EthD domain protein: substitutions in an antibody Fv and their predicted effect on binding

The target was an EthD domain-containing protein from an Acidimicrobiales bacterium. Every effect on binding described here comes from a structure prediction model, as do the structures themselves; none was measured in a laboratory.

Target sequence: MVGPDGPAPVEGEGLGDGPVRLIAFVKRREGTTREEFLEHWRDRHGPLIRDTPGLARHIERYEQMAARPGDRSGWDGVAVQQFRSWSDFVGLLSDPAAAAMRADEEAFLDPASTKVVFTADRVVVIGDDALTSDVEMTLDEPVTPLDELSPEGGREPRERSR

Starting antibody Fv, with heavy chain (HC) and light chain (LC) each numbered sequentially: VH: QVQLVESGGGVVQPGRSLRLSCAASGFTFDEPGDHWVRQAPGKGLEWVAIIWFFGGKKYYADSVKGRFTISRDNSKNTLHLQMNSLRAEDTAIYYCARTELEFGLMSFYIIMAVWGQGTTVTVSS VL: QSVLTQPPSVSEAPRQRVTISCSGSSSNIGNYGVNWYQQFPGKAPKLLIYYDSYRRSGVSDRFSGSKSGTSASLAISGLQSEDEAYYYCAAIVGIGNIEVFGGGTKLTVL

In the LC Y54W variant, the predicted interaction with the target was preserved, and the starting design remained the parent. Y54 lies in CDR-L2, where its side chain made an H-bond to target E106. W54 gave up that bond and lay instead against target R158, E159 and R160, near the C-terminus, while the whole pose shifted. The broad aromatic surface of tryptophan probably made up for the lost polar contact.

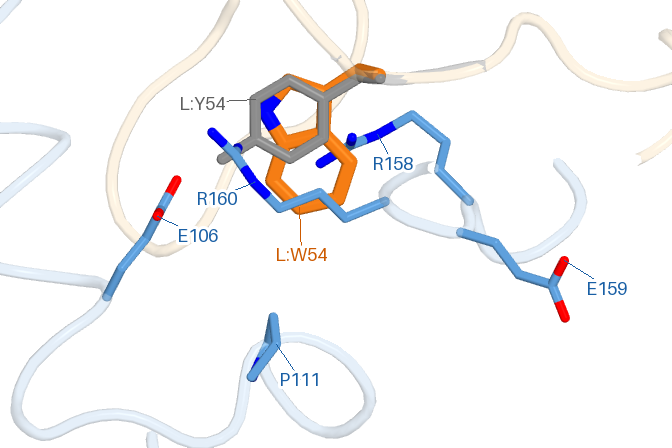
LC Y54W, with the old side chain in gray, the new one in orange and target residues E106, P111, R158, E159 and R160 in blue; the old binder is laid onto the new pose. In every panel, a dashed line is a polar contact in that particular model; the text counts only contacts that most of the models share.

My guess is that HC G55S strengthens binding: the variant was predicted to bind better than the starting design and became the parent. G55, in CDR-H2, had only grazed target D17, whereas S55 sat firmly against it. A small polar side chain plausibly suits a spot beside an acid. The pose shifted as well, bringing HC E31 against target W86 but also near D17, where two negative charges face each other, and the backbone H-bond from LC G96 to target S94 was lost. The gain therefore cannot be assigned to the serine contact alone.

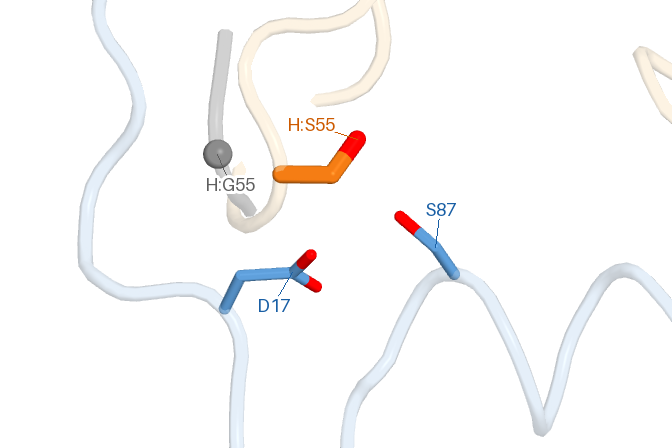
HC G55S beside target residues D17 and S87, with the old binder laid onto the new pose.

Here is what HC S107T/LC Y32F did to this binder: it kept the predicted affinity unchanged, so the parent stayed as it was. S107, in CDR-H3, had touched target L93, M101, R102 and E105 only lightly; T107 settled against M101, perhaps helped by its extra methyl group. In CDR-L1, F32 held the same place against target P96 that Y32 had held, without the hydroxyl. The backbone H-bond from LC G96 to S94 also returned, with no visible benefit.

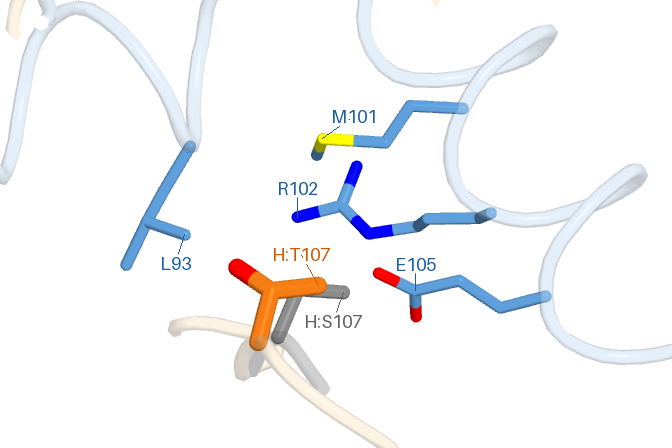
HC S107T, with target residues L93, M101, R102 and E105.

If HC G56H/LC G94H is made, the binder is expected to bind the target far worse, and the parent was kept. G56, in CDR-H2, had paired through its backbone with the backbone of target G12. G94, in CDR-L3, had only brushed target D5, G6 and S94. The model could not place either histidine reliably, so no new contacts can be read. Histidine is much larger than glycine, and crowding is a likely cause, but the pair does not show which site was responsible.

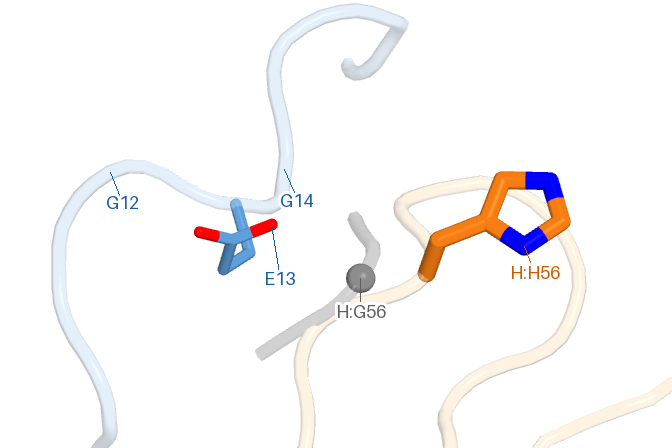
HC G56H, with target residues G12, E13 and G14.

The LC S53Y substitution was predicted to be neutral with respect to affinity for the target, and the parent did not change. S53, in CDR-L2, had made an H-bond to target R160 and backbone H-bonds to S161. Y53 kept none of these and merely grazed target E106, while neighboring LC Y51 lost its H-bond to target R102. That so many polar contacts could go without a predicted cost suggests that this edge of the interface, near the target's C-terminus, contributed little.

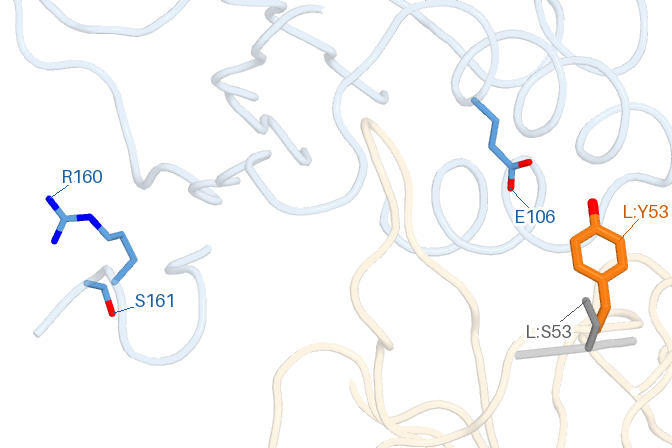
LC S53Y, with target residues E106, R160 and S161.

In the HC F29Y/HC S55R variant, the predicted interaction with the target was greatly weakened, and the parent was retained. F29, in CDR-H1, had made slight contact with target W86, and S55, in CDR-H2, had rested on D17. Neither new side chain could be placed with confidence. Charge alone would have favored arginine beside D17, so it does not account for the loss. The bulk of arginine where serine had fitted is one possible reason, but the contacts do not settle the matter, nor do they separate the two substitutions.

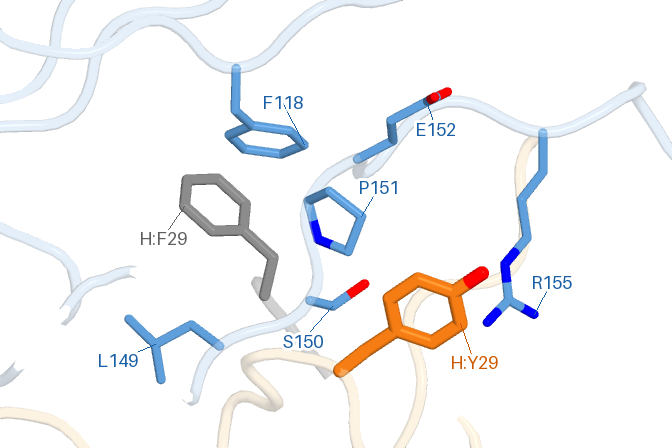
HC F29Y, with target residues F118, L149, S150, P151, E152 and R155; the variant is laid onto the earlier design's pose.

My guess is that HC D30L/HC G104I strengthens binding: the variant was predicted to bind better, and it became the new parent. D30, in CDR-H1, had only skimmed target W86, while L30 lay against W86, F118 and L146. G104, in CDR-H3, had made no lasting contact, and I104 reached target R158. Replacing a charged residue with a greasy one probably suited the hydrophobic surface around W86 and F118. HC E31 also moved away from D17, removing the clash of like charges. The two substitutions were not tested apart, so the credit remains shared.

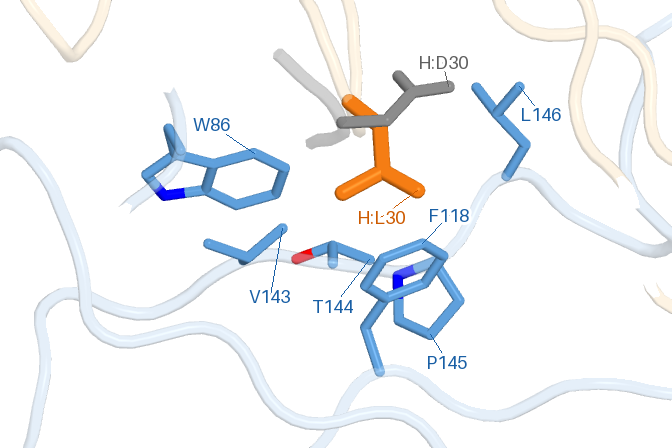
HC D30L, with target residues W86, F118, V143, T144, P145 and L146.

Here is what HC F54L/LC S57R did to this binder: it lowered the predicted affinity, and the parent was unchanged. F54, in CDR-H2, paired through its backbone with target L15 and G16 and laid its ring on W86. L54 kept the backbone pairing, stayed on W86 and added contact with L15. LC S57, in CDR-L2, touched nothing steadily, and neither did R57. Losing the ring that faced tryptophan may have mattered, since leucine is not aromatic, but LC R55 also lost its backbone pairing with target E159, and the two substitutions came together.

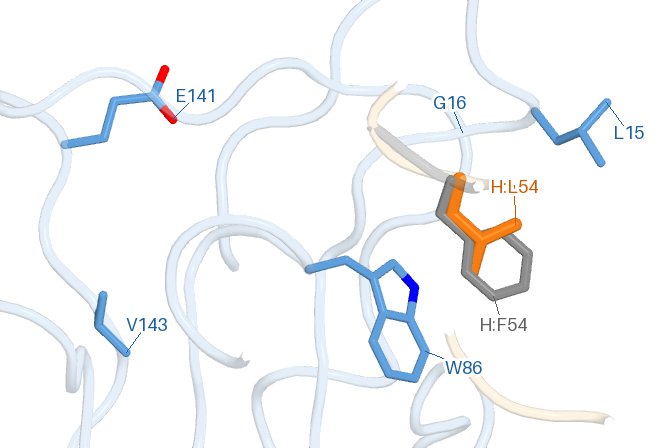
HC F54L, with target residues L15, G16, W86, E141 and V143.

If HC F53Y/HC F54L is made, the binder is expected to bind the target worse, and the parent again stayed in place. Both residues are in CDR-H2. F53 had paired through its backbone with target L15; Y53 lost that pairing and rested its side chain on L15 instead. L54 behaved as it had before, keeping its backbone H-bonds to L15 and G16 and its hold on W86. Contacts of HC I104 with R158 and of LC R55 with E159 also disappeared. The loss of backbone pairing at position 53 is a plausible contributor, though its share cannot be separated from that of F54L.

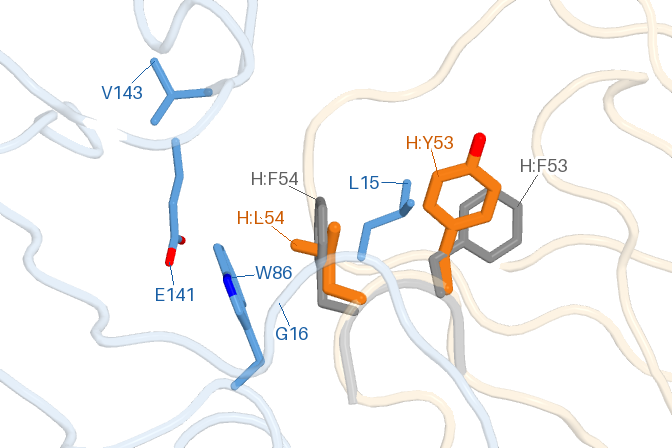
HC F53Y/F54L, with target residues L15, G16, W86, E141 and V143.

The HC I110H substitution was predicted to reduce affinity for the target, and the parent was kept. I110, near the end of CDR-H3, had packed against target L93. H110 made only light contact with F89, V90 and L93. This is a greasy patch, and a polar ring probably suits it less well than an aliphatic side chain. HC E102 also lost its salt bridge with target R158, and HC I104 left the same arginine, so some of the effect may have arisen away from the substituted site.

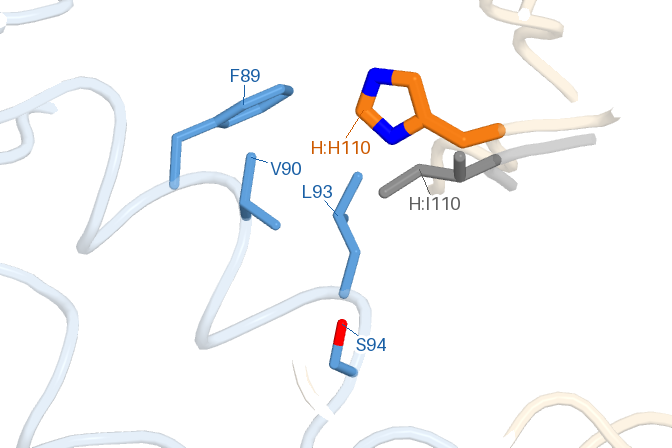
HC I110H, with target residues F89, V90, L93 and S94.

In the HC F54Y/HC L105P variant, the predicted interaction with the target was weakened, and the parent was not replaced. In CDR-H2, Y54 kept the backbone pairing with L15 and G16 and the contact with W86, and its side chain also reached L15 and G16. In CDR-H3, L105 had filled a site formed by target E105, E106, L109 and P111, but P105 touched only P111. The smaller contact made by proline is the likelier source of the loss, although the pose shifted and the two changes were made together.

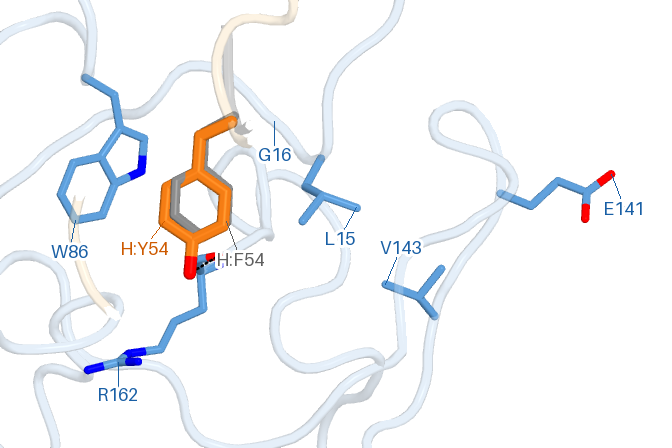
HC F54Y, with target residues L15, G16, W86, E141, V143 and R162.

My guess is that HC G56Y weakens binding: the variant was predicted to bind worse, and the parent stood. G56 had paired through its backbone with target G12, and Y56 made no steady contact at all. HC F53 and F54 beside it also lost their backbone H-bonds to L15 and G16. A large side chain probably does not fit where this part of CDR-H2 runs close to the target backbone.

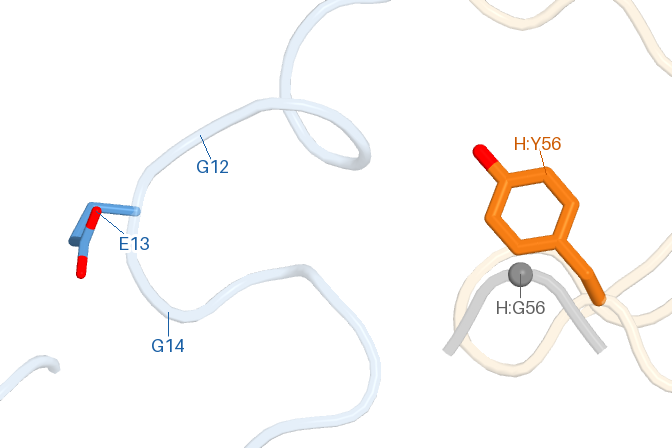
HC G56Y, with target residues G12, E13 and G14.

Here is what HC F54Y/HC F103Q did to this binder: it raised the predicted affinity, and the variant became the parent. Y54 kept the backbone pairing with L15 and G16 and the contact with W86, and added L15. In CDR-H3, F103 had lain against target T114, K115 and V116. The side chain of Q103 made an H-bond to the backbone of T114 and still rested on V116. A polar side chain able to do both may suit this exposed strand better than a phenyl ring. LC R55 lost its salt bridge with E159 in the same model, evidently without a decisive cost.

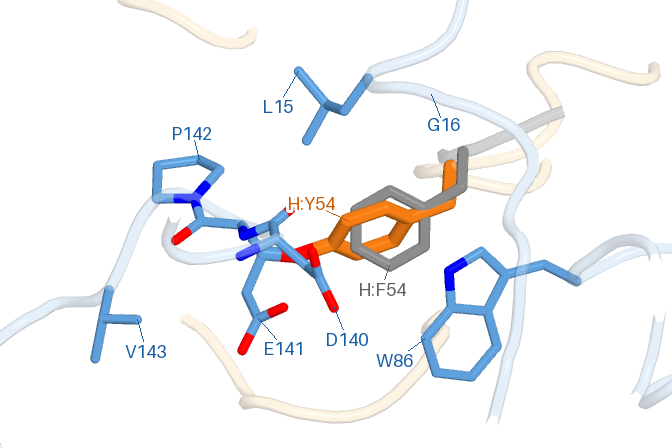
HC F54Y, with target residues L15, G16, W86, D140, E141, P142 and V143.

If HC F53L is made, the binder is expected to bind the target equally well, and the parent was left as it was. L53 kept the backbone pairing with target L15 that F53 had made, and its side chain also came to rest on L15. The position seems to work mainly through its backbone, which would explain why exchanging one hydrophobic side chain for another changed so little.

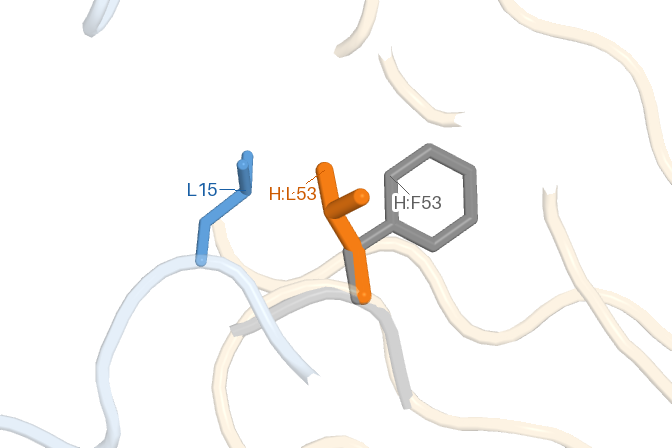
HC F53L, with target residue L15.

The LC S53A/LC R55Y substitution was predicted to be neutral with respect to affinity for the target, and the parent did not change. Both residues lie in CDR-L2, and in this parent neither made a steady contact. A53 and Y55 made none either. With nothing lost or gained at the interface, an unchanged prediction is unsurprising, even though arginine gave up its charge.

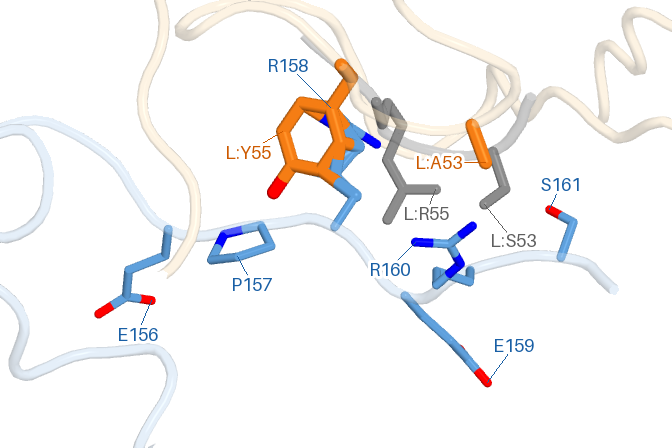
LC S53A/R55Y, with target residues E156, P157, R158, E159, R160 and S161.

In the LC N31D/LC I92Y variant, the predicted interaction with the target was preserved, and the parent was kept. N31, in CDR-L1, had brushed target P96, and D31 sat more closely against it. I92, in CDR-L3, had no steady contact, and Y92 found none. Proline carries no charge for the new aspartate to pair with, which may be why the closer contact brought no predicted gain.

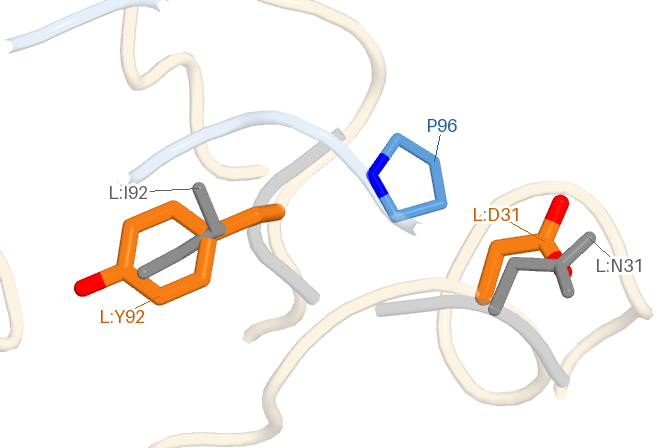
LC N31D/I92Y, with target residue P96.

My guess is that HC Y54F leaves binding unchanged: the variant was predicted to bind about as well as the parent, which was retained. F54 kept the backbone pairing with L15 and G16 and the contact with W86, and lost only the side-chain contact with L15. Either aromatic ring therefore seems to serve. Because this variant still carried Q103, it also suggests that F103Q, rather than F54Y, supplied most of the gain predicted when those two were introduced together.

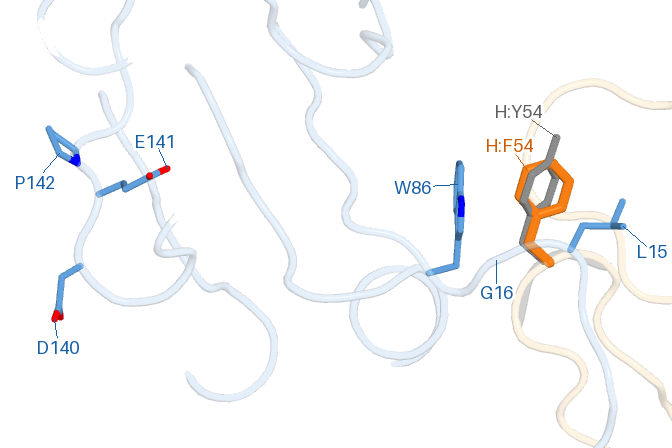
HC Y54F, with target residues L15, G16, W86, D140, E141 and P142.

The best design overall was thus the parent carrying HC D30L/F54Y/G55S/F103Q/G104I, with the light chain unaltered. It was predicted to bind far better than the starting design.

Final sequence: VH: QVQLVESGGGVVQPGRSLRLSCAASGFTFLEPGDHWVRQAPGKGLEWVAIIWFYSGKKYYADSVKGRFTISRDNSKNTLHLQMNSLRAEDTAIYYCARTELEQILMSFYIIMAVWGQGTTVTVSS VL: QSVLTQPPSVSEAPRQRVTISCSGSSSNIGNYGVNWYQQFPGKAPKLLIYYDSYRRSGVSDRFSGSKSGTSASLAISGLQSEDEAYYYCAAIVGIGNIEVFGGGTKLTVL

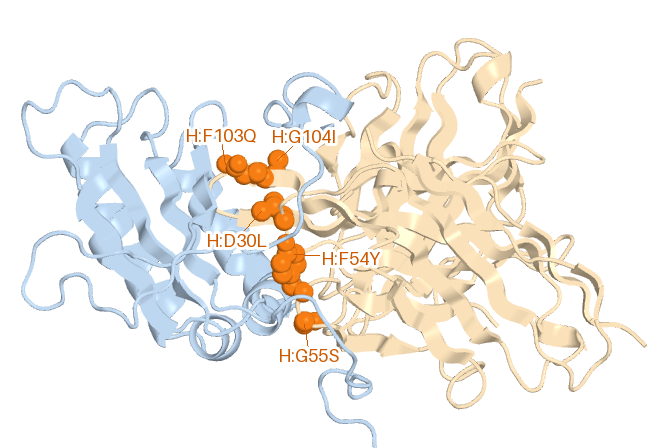
The whole final complex, with the target in pale blue, the binder in pale orange and the side chains that differ from the start as orange spheres.

The predictions favor a binder that meets this target mainly through its heavy chain. In CDR-H2, positions 53, 54 and 56 run along the target backbone from G12 to G16, and that pairing appears worth protecting. Position 56 should stay glycine: tyrosine there was predicted to weaken binding, and histidine was part of a pair that did far worse. Position 54 wants an aromatic ring over W86, with phenylalanine and tyrosine about equal; leucine appeared only in weaker variants, always with a second change. Position 53 tolerated leucine. Position 55 favors a small serine beside D17, and arginine is a doubtful choice.

In CDR-H3, position 110 should remain aliphatic against L93. Leucine at 105 fills the site around E105, E106, L109 and P111, and proline there is best avoided, though it was tested only alongside F54Y. Glutamine at 103 suits the T114 backbone and V116. M106 and F108 sit at the center of the predicted interface, but neither was varied, so their importance is inferred from contacts alone. In CDR-H1, leucine at 30 offers a hydrophobic partner for F118, with its benefit still tied to that of isoleucine at 104.

The light chain was more forgiving. Changes at positions 31, 32, 53, 54, 55 and 92 left predicted binding about the same, and contacts with the target's C-terminal residues came and went with little consistent effect. Effort is better spent on keeping greasy side chains against F89, L93 and F118, on small residues where CDR-H2 lies close to the target, and on avoiding bulk at HC 56, polar replacements at HC 110 and acidic side chains near D17.